Target: fatty acid-binding protein Fh15-like, from Haliotis (possibly one domain of the full protein): MEKFNGKWELVPELYENLEAFSEKMGVTKEEVEMLRNAIMITTIKIEGNKQHMTLEYKGQPMKQELYFTEGEPLEYKGIEGSKMTSDYKWNGDRIAEKHKAEKEGTTKEWNVERYIEGEMLVAKSTKDDVSMIYKMKKI

Starting binder, an antibody Fv with heavy (VH) and light (VL) chains, each numbered sequentially from its first residue: VH: QVQLKQSGPGLVQPSQSLSITCTVSGFSLDAYNIHWVRQSPGKGLEWLGVIFLDDETYYNTPFTSRLSINKDNSKSQVFFKMNSLQSNDTAIYYCARLRLFIFFTPDYWGQGTLVTVSA VL: DILLTQSPVILSVSPGERVSFSCRASQSVTSALHWYQQRTNGSPRLLIKYADTLADGIPSRFSGSGSGTDFTLSINSVESEDIADYYCQQSFILPLTFGAGTKLELK

A model of the two together, with the target as the first chain:
């Protein structure tokens, strides 16, 4: 699991199925365009059953820090103002995540699987039968 | 209808403070950031800073020591204050709305507030 | 800070002509480049977002193109109401920055 440790930068050109997944999630076309222009930077530090994750965007002052313990759901406020509940577990040599977002009486749930492929950190997000992929390079 | 209405123009003496109130309607300050931009003949359009949904602020580097932005969501108001004005601070000051997601661009602007710093 | 350089400073055209405005960024801004119109005594008005997408309520005679560092705003048939200053603005990296503008005037 220490192979995930480091600072990772999203490569927007390597999105797969972003539009179909976004439609399934109720993300607007303008929000999709924003995602295609945003350079997400994630810092991951895993020590035993704990993960410290920092989320930021290149050129932007916003920063979110999250502290997970494996198998313990974390409640936090998402950047968009949603009430988030996220759960993180080991699944072999991958990280399996469950997410729930509550906003304005609407609840959305999806899963993320993270793994290393070559030198890339890969995330596969899935809702029902629709999945997307994004990839990050170590910096 | 989305509107940003700014308090009226000011004549400011050198070294004094500028205060502008931006009153918004047609949207909630819980869902949108408010940016401030000024426009002068010498420097054109300059971005001054932003107040985020959680009241965090980020100011453009030249203004960090003298700019203060606050808001009151219950009154739908954003308050801009800039200290130690000099003649080169004479400009039209705008508030502008920007959606929560980063990398959006301001879509609705206030009418502007002309601020003149006397010589 | 990202410098945006607009050219030319002034465009003089006859009604009905096609006109183009240039904006160059000092580094790549991907497609996070937007265009504004400002008429005399008016506030800036968003025309084009993300290089090529018309903002709500903008006439189809306006169009945008480009990515990276080189961007173009076009009006395919200039109308008298288009007399204004035109600015590009980037939102890729804070601080937000604007070009110095191009003035459109009629002959």
């Amino acid at each position: 699991m220490e192979k995930f440790n480091g600072k990772w930068e999203l490569v927007p050109e390597l999105y797969e199925n972003l539009e179909a997944f976004s439609e399934k999630m109720g993300v607007t076309k303008e929000e999709v365009e924003m995602l295609r222009n945003a350079i997400m930077i994630t810092t991951i530090k895993i020590e035993g059953n704990k993960q410290h994750m920092t989320l930021e965007y290149k050129g932007q002052p916003m920063k979110q820090e999250l502290y997970f313990t494996e198998g313990e759901p974390l409640e936090y406020k998402g950047i968009e103002g949603s009430k988030m509940t996220s759960d993180y577990k080991w699944n072999g040599d991958r990280i399996a995540e469950k997410h729930k977002a509550e906003k304005e009486g609407t609840t959305k749930e999806w899963n993320v699987e993270r793994y290393i492929e070559g030198e890339m950190l890969v995330a596969k997000s899935t809702k029902d039968d629709v999945s997307m992929i994004y990839k990050m390079k170590k910096i | 209808q989305v509107q940003l209405k700014q308090s009226g123009p000011g004549l400011v003496q050198p070294s004094q403070s500028l205060s502008i109130t931006c009153t918004v309607s047609g949207f909630s300050l819980d869902a949108y950031n408010i940016h401030w931009v000024r426009q002068s003949p010498g420097k054109g359009l300059e971005w001054l800073g932003v107040i985020f949904l959680d009241d965090e602020t980020y100011y453009n580097t030249p203004f960090t020591s003298r700019l203060s932005i606050n808001k009151d969501n219950s009154k739908s108001q954003v308050f801009f204050k800039m200290n130690s004005l000099q003649s080169n601070d004479t400009a039209i000051y705008y508030c502008a709305r920007l959606r929560l997601f980063i990398f959006f661009t301001p879509d609705y602007w206030g009418q502007g507030t002309l601020v003149t710093v006397s010589a | 800070d990202i410098l945006l350089t607009q050219s030319p400073v002034i465009l003089s055209v006859s009604p009905g002509e096609r006109v183009s405005f240039s904006c160059r960024a000092s580094q790549s801004v991907t497609s996070a480049l937007h265009w504004y119109q400002q008429r005399t005594n008016g506030s800036p008005r968003l025309l084009i977002k993300y290089a090529d997408t018309l903002a709500d309520g903008i006439p189809s005679r306006f169009s945008g193109s480009g990515s990276g560092t080189d961007f173009t705003l076009s009006i395919n048939s200039v109308e008298s109401e288009d007399i204004a200053d035109y600015y590009c603005q980037q939102s890729f990296i804070l601080p937000l920055t604007f070009g110095a503008g191009t003035k459109l005037e009629l002959k």

Every verdict on binding below, like every structure, was computed by a predictive model and not measured.

## Light-chain F92Q

In the light-chain F92Q mutant, the interaction with the target was predicted to be preserved, and the baseline stayed as it was. Light-chain Phe92, in CDR-L3, had packed against target Ile39. The polar Gln92 that replaced it made no dependable contact. Since losing this contact cost little, Phe92 presumably contributed little to the interface in this pose.

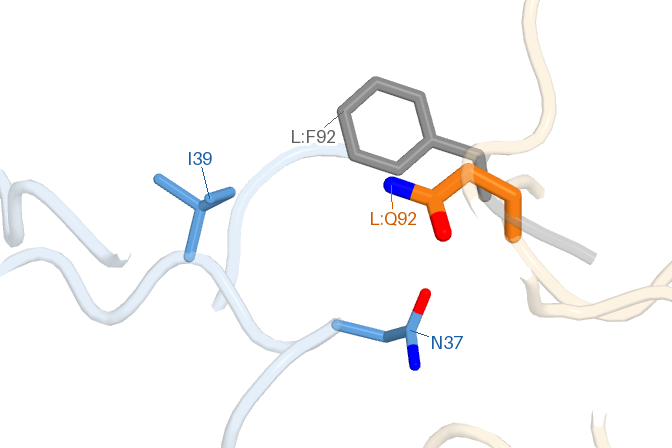
Light-chain F92Q near target Asn37 and Ile39, with the old side chain in gray, the new one in orange and the target's residues in blue. Here and below, any dashes link polar atoms that lie close in one sampled model; the description keeps to bonds found in a majority of the models.

## Light-chain S31I

For the binder carrying light-chain S31I, the predicted association with the target was strongly favored over the baseline, which it replaced. Light-chain Ser31, in CDR-L1, had formed a hydrogen bond through its backbone to target Asn37. Ile31 packed against target Glu33 instead, and the whole binder shifted. On the heavy chain, Phe101 reached target Leu35, Ile102 reached Met34, and the backbone of Asp30 bonded to Lys77. In exchange, Phe52 and Tyr58 left target Pro61, and Phe101 left Glu80. The larger, nonpolar Ile probably offered more packing surface than Ser, although the shift prevents the gain from being assigned to one contact.

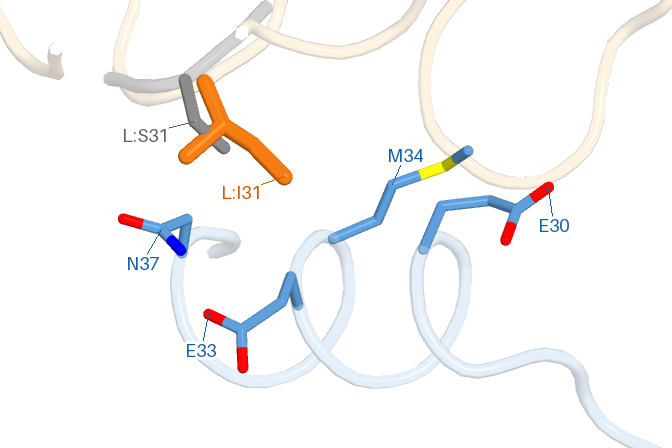
Light-chain S31I beside target Glu30, Glu33, Met34 and Asn37, with the old binder laid onto the new pose.

## Heavy-chain Y32F + light-chain Y50R + light-chain L94F

With heavy-chain Y32F + light-chain Y50R + light-chain L94F, this binder was predicted to grip the target about as well as the baseline, which was retained. Heavy-chain Tyr32, in CDR-H1, had only grazed target Glu104, and Phe32 made no steady contact. Light-chain Tyr50, in CDR-L2, had packed against target Met34; Arg50 kept that contact and added salt bridges to Glu30 and Glu33. In CDR-L3, light-chain Phe94 covered target Gln60 as well as the Pro61 already met by Leu94. Elsewhere, heavy-chain Arg99 lost its salt bridge to target Glu31, and the bond from Asp30 to Lys77 disappeared. The new charge pairs may simply have been offset by these losses.

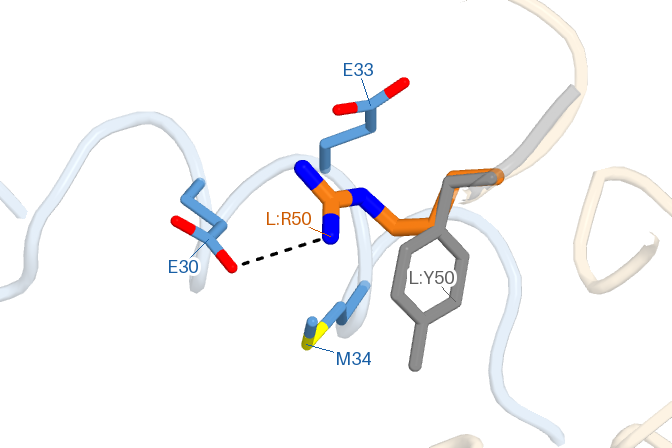
Light-chain Y50R beside target Glu30, Glu33 and Met34, with the old binder laid onto the new pose.

## Heavy-chain F103D

In the heavy-chain F103D mutant, the interaction with the target was predicted to be greatly weakened, and the baseline was kept. Heavy-chain Phe103, in CDR-H3, had packed against target Met34, Asn37, Ala38 and Gln60. Asp103 held none of these contacts dependably. A small, negatively charged side chain is a poor substitute for an aromatic ring against a surface that includes Met34 and Ala38, which probably accounts for the large loss.

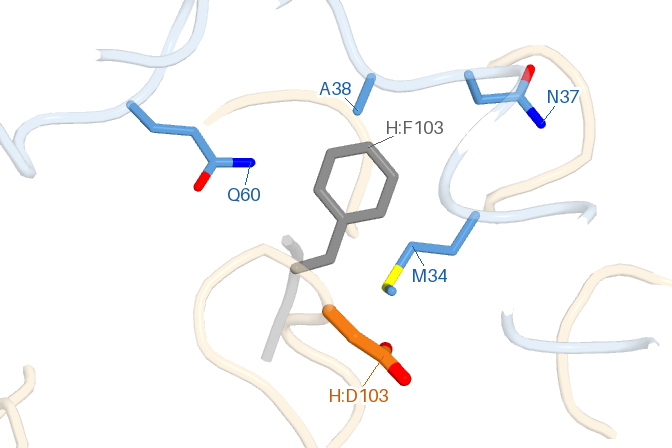
Heavy-chain F103D beside target Met34, Asn37, Ala38 and Gln60.

## Heavy-chain F101S + light-chain T30L + light-chain L94D

For the binder carrying heavy-chain F101S + light-chain T30L + light-chain L94D, the predicted association with the target was strongly disfavored relative to the baseline, which remained in place. Heavy-chain Phe101, in CDR-H3, had packed against target Glu31, Met34 and Leu35. Light-chain Thr30 had rested on target Asn37, and light-chain Leu94 on Pro61. None of the three replacements made a dependable contact. Two of them, Ser101 and Asp94, put polar or charged groups where nonpolar side chains had packed, a likely source of the loss, but the mutant could not show how much each mutation cost.

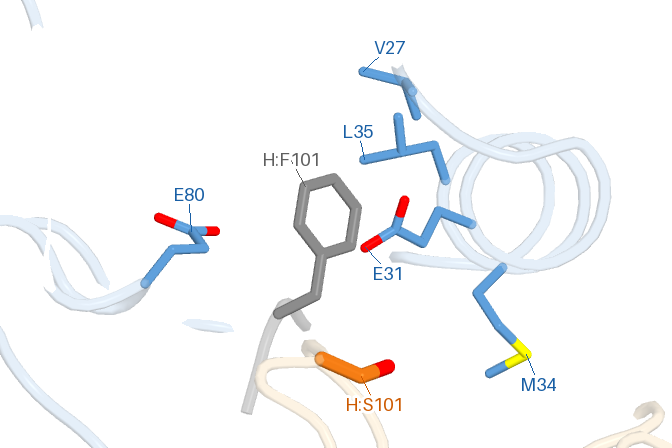
Heavy-chain F101S beside target Val27, Glu31, Met34, Leu35 and Glu80.

## Heavy-chain I102L

With heavy-chain I102L, this binder was predicted to grip the target worse, so the baseline did not change. Heavy-chain Ile102, in CDR-H3, had packed against target Met34, Leu35, Ala38 and Tyr57. Leu102 kept all but Ala38 and gained a backbone hydrogen bond to Gln60. Nearby, heavy-chain Phe104 gained target Met62 while Phe103 lost Gln60. Ile and Leu are equally large and equally nonpolar, so the difference may lie in side-chain shape; the contacts alone do not settle it.

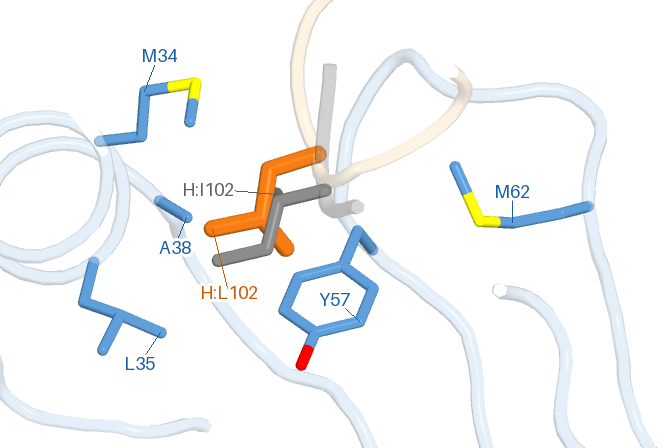
Heavy-chain I102L beside target Met34, Leu35, Ala38, Tyr57 and Met62.

## Heavy-chain A31S + light-chain T30V

In the heavy-chain A31S + light-chain T30V mutant, the interaction with the target was predicted to be strengthened, and this binder became the baseline. Light-chain Thr30 had packed against target Asn37 alone; Val30 covered Met34 as well. Heavy-chain residue 31, in CDR-H1, remained at the margin as Ser, close to target Glu80, Gly81 and Lys103. Around them, heavy-chain Tyr32 packed against target Glu104, light-chain Ile31 against Glu30 and light-chain Ala32 against Met34, while heavy-chain Phe101 and Ile102 withdrew from Met34. Nonpolar Val plausibly suited Met34 better than Thr, but the two mutations were not separated.

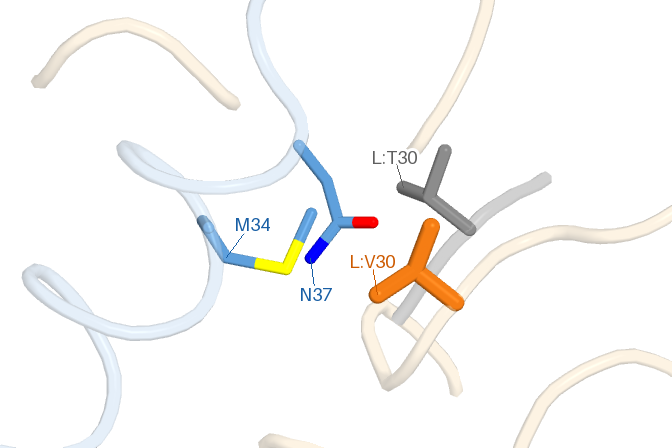
Light-chain T30V beside target Met34 and Asn37.

## Heavy-chain F52L + heavy-chain D54N + light-chain I93A

For the binder carrying heavy-chain F52L + heavy-chain D54N + light-chain I93A, the predicted association with the target was favored over the baseline, and all three mutations were carried forward. In CDR-H2, heavy-chain Leu52 kept the packing of Phe52 against target Pro61 and Met62. Asn54 came just within reach of Met62 and Lys63, where Asp54 had made no steady contact. In CDR-L3, light-chain Ile93 had only brushed target Gly59 and Gln60, and Ala93 let both go. Heavy-chain Tyr32 gained target Lys103, Phe104 gained Pro61, and the side chain of Tyr58 bonded to the backbone of Pro61. These additions may explain the improvement, but no single mutation could be credited.

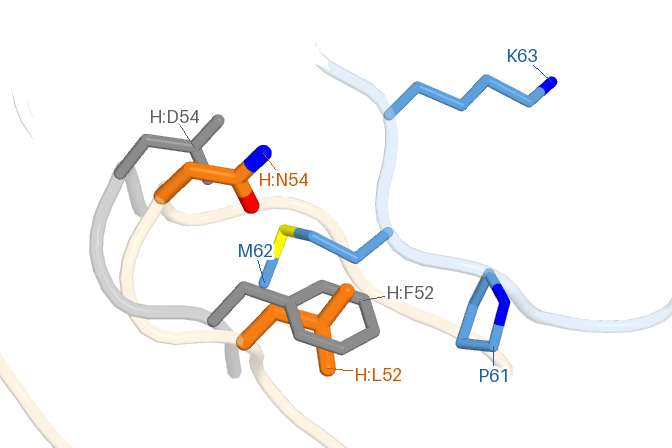
Heavy-chain F52L and D54N beside target Pro61, Met62 and Lys63.

## Heavy-chain I102L + heavy-chain P106F + light-chain L96Y

With heavy-chain I102L + heavy-chain P106F + light-chain L96Y, this binder was predicted to grip the target far worse than the baseline, which was kept. The pose shifted. Heavy-chain Leu102 packed against target Glu31, Met34 and Leu35, whereas Ile102 had met Leu35, Ala38 and Tyr57. Residue 106 touched nothing steadily before or after, while light-chain Tyr96 formed a hydrogen bond to target Gln60. In CDR-H1, Ser31 lost its bond to the backbone of target Gly81, and Tyr32 lost both Lys103 and its bond to Glu104. The new bond at Gln60 evidently did not compensate for these polar losses.

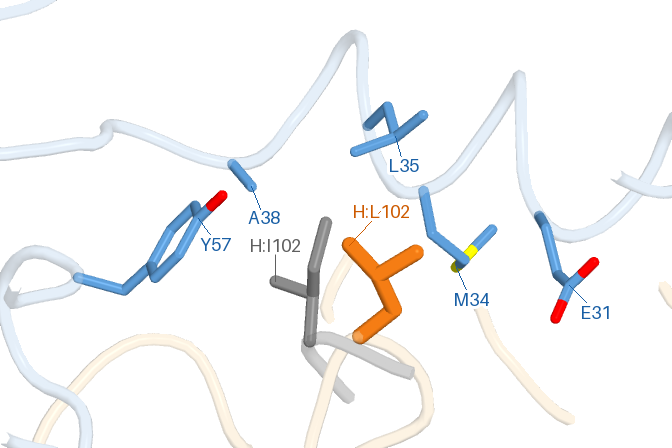
Heavy-chain I102L beside target Glu31, Met34, Leu35, Ala38 and Tyr57.

## Heavy-chain L100G + heavy-chain I102L

In the heavy-chain L100G + I102L mutant, the interaction with the target was predicted to be weakened, and the baseline stood. Heavy-chain Leu100, in CDR-H3, had packed against target Met62; Gly100 made no steady contact. Leu102 kept Tyr57 and met Gln60, but lost Leu35 and Ala38. Heavy-chain Asp30 gained a salt bridge to target Lys77, and Leu53 moved onto Lys77 and Gly81. Against this, Ser31 lost Gly81, Tyr32 lost Lys103 and Leu52 lost Pro61. Less nonpolar packing by CDR-H3 is the likeliest reason for the decline.

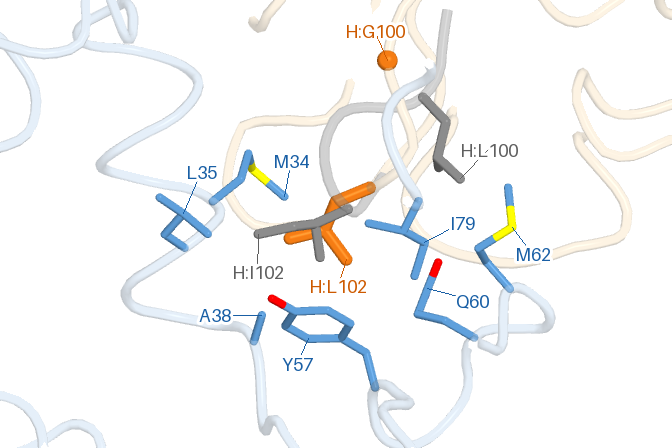
Heavy-chain L100G and I102L beside target Met34, Leu35, Ala38, Tyr57, Gln60, Met62 and Ile79.

## Heavy-chain L100R + heavy-chain F103L

For the binder carrying heavy-chain L100R + F103L, the predicted association with the target was strongly disfavored relative to the baseline, which was unchanged. Heavy-chain Arg100 gave up target Met62 for a salt bridge to Glu31, but also sat near the like-charged Lys103. Leu103 held Met34 and Ala38 but lost the contact Phe103 had made with Gln60. Heavy-chain Phe101 moved from target Val27 and Glu31 to Ile79, and Leu52 left Pro61. The repulsion near Lys103 and the smaller side chain at position 103 may both have contributed.

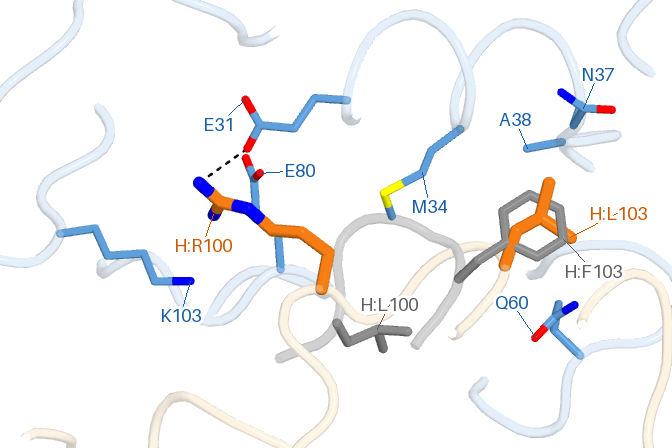
Heavy-chain L100R and F103L beside target Glu31, Met34, Asn37, Ala38, Gln60, Glu80 and Lys103.

## Light-chain L94A

With light-chain L94A, this binder was predicted to grip the target worse, and the baseline was retained. Light-chain Ala94 still touched target Pro61, as Leu94 had, and made a backbone-to-backbone hydrogen bond with Gly59. Heavy-chain Leu53 gained target Lys77 and Tyr58 gained Met62, while Ser31 lost Gly81, Tyr32 lost Lys103 and Leu52 lost Pro61. The smaller Ala probably buried less nonpolar surface against Pro61.

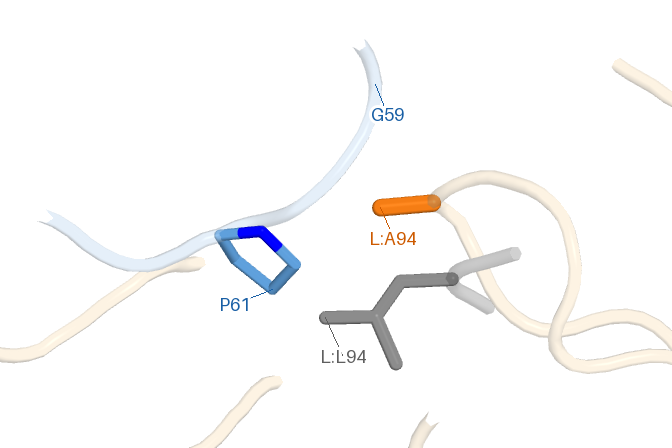
Light-chain L94A beside target Gly59 and Pro61.

## Heavy-chain F103W + light-chain L96Y

In the heavy-chain F103W + light-chain L96Y mutant, the interaction with the target was predicted to be greatly weakened, and the baseline remained. Yet both mutated sites gained contacts. Heavy-chain Trp103 kept target Met34, Ala38 and Gln60, adding Asn37 and a backbone hydrogen bond to Gln60. Light-chain Tyr96, previously without steady contact as Leu, bonded to Gln60 and packed against Pro61. The losses lay elsewhere on the heavy chain: Ser31 from Gly81, Tyr32 from Lys103 and Phe101 from Val27. These contacts do not fully explain so large a drop.

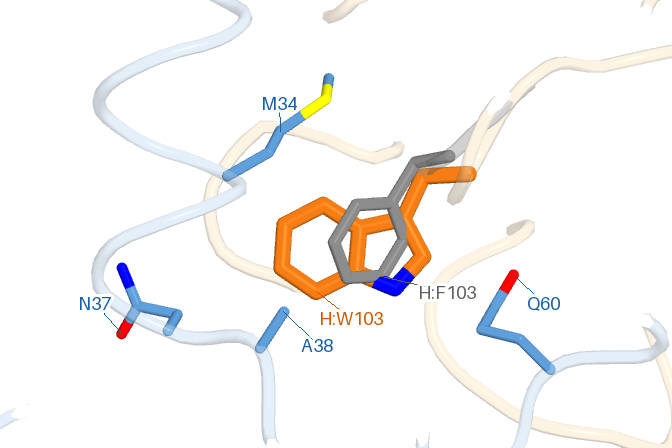
Heavy-chain F103W, from the mutant also carrying light-chain L96Y, beside target Met34, Asn37, Ala38 and Gln60.

## Heavy-chain F103W + light-chain L94A

For the binder carrying heavy-chain F103W + light-chain L94A, the predicted association with the target was disfavored relative to the baseline, which was kept. Heavy-chain Trp103 again added target Asn37 to the contacts of Phe103, and light-chain Ala94 again kept Pro61 and Gly59. Heavy-chain Leu100 gained Ile79 and Phe101 gained Met34, but Ser31, Tyr32 and Leu52 lost Gly81, Lys103 and Pro61 respectively. L94A was also unfavorable alone, so the larger aromatic ring at position 103 evidently did not make up for it.

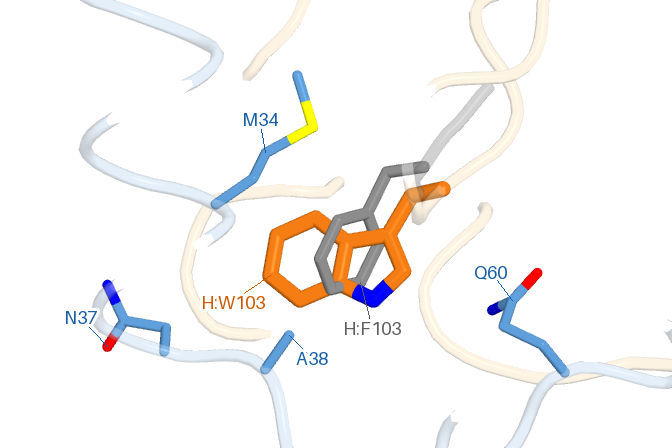
Heavy-chain F103W, from the mutant also carrying light-chain L94A, beside target Met34, Asn37, Ala38 and Gln60.

## Heavy-chain L100G

With heavy-chain L100G, this binder was predicted to grip the target worse, leaving the baseline in place. Heavy-chain Gly100 lost the packing of Leu100 against target Met62. Asp30 gained a salt bridge to Lys77, Leu53 reached Lys77 and Phe101 reached Ile79. However, Phe101 left Val27 and Glu31, and Tyr32 left Lys103. Gly has no side chain to pack against Met62, which probably explains at least part of the loss.

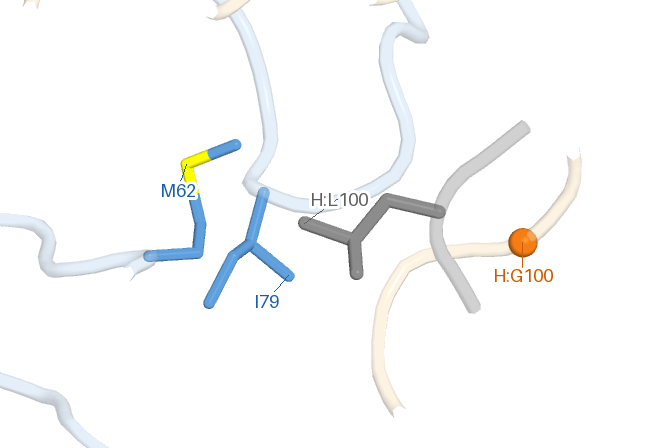
Heavy-chain L100G beside target Met62 and Ile79.

## Heavy-chain F101G + heavy-chain F103W

In the heavy-chain F101G + F103W mutant, the interaction with the target was predicted to be weakened, and the baseline was not replaced. Heavy-chain Phe101 had packed against target Val27, Glu31 and Leu35; Gly101 only skimmed Ile79 and Glu80. Trp103 covered the same Met34, Ala38 and Gln60 as Phe103. Heavy-chain Ser31, Tyr32 and Ile102 lost Gly81, Lys103 and Ala38, while light-chain Asp52 came near the like-charged Glu30. The missing aromatic ring at position 101 is a probable cause, though the mutations were not separated.

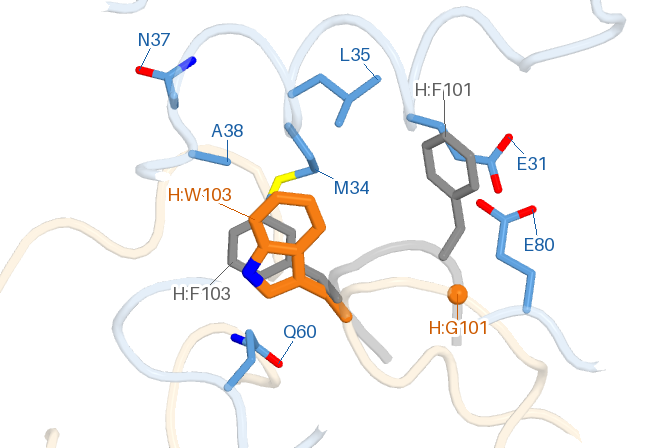
Heavy-chain F101G and F103W beside target Glu31, Met34, Leu35, Asn37, Ala38, Gln60 and Glu80.

## The final binder

The best predicted binder overall was the one carrying heavy-chain A31S + F52L + D54N and light-chain T30V + S31I + I93A, computed to be far better than the start.

Final binder: VH: QVQLKQSGPGLVQPSQSLSITCTVSGFSLDSYNIHWVRQSPGKGLEWLGVILLNDETYYNTPFTSRLSINKDNSKSQVFFKMNSLQSNDTAIYYCARLRLFIFFTPDYWGQGTLVTVSA VL: DILLTQSPVILSVSPGERVSFSCRASQSVVIALHWYQQRTNGSPRLLIKYADTLADGIPSRFSGSGSGTDFTLSINSVESEDIADYYCQQSFALPLTFGAGTKLELK

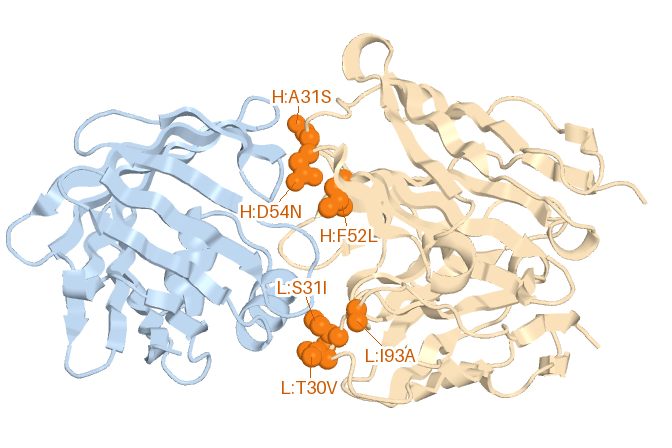
The whole final complex, with the target in pale blue, the binder in pale orange and the side chains that differ from the start as orange spheres.

## What this target wants from a binder

The predictions favored a largely nonpolar CDR-H3. At heavy-chain position 103, facing target Met34, Ala38 and Gln60, they favored Phe: Asp alone was far worse, while Leu and Trp were tried only in company and never improved the binder. Phe was also favored at 101, where Ser and Gly appeared only in weaker combinations. Ile at 102 was preferred to Leu, and Leu at 100 to Gly, each shown by a single mutation.

On the light chain, Ile31 was strongly favored beside target Glu30, Glu33 and Met34. Val30 also suited Met34, though it was tested with a partner. Leu94 was preferred to Ala against Pro61; Phe there was tolerated in a combination, whereas Asp belonged to a much weaker one. Arg50 could pair with the acidic Glu30 and Glu33, but its combination brought no net gain.

In CDR-H2, Leu52 sufficed to cover Pro61 and Met62. In CDR-H1, Ser31 and Tyr32 supplied polar contacts with Gly81, Lys103 and Glu104, some of which were lost in most of the weaker later mutants.

The predictions advised against placing acidic or very small side chains in the nonpolar contacts, and against assuming that extra contacts mean tighter binding. Light-chain Tyr96 gained contacts in both of its combinations, yet both were far worse.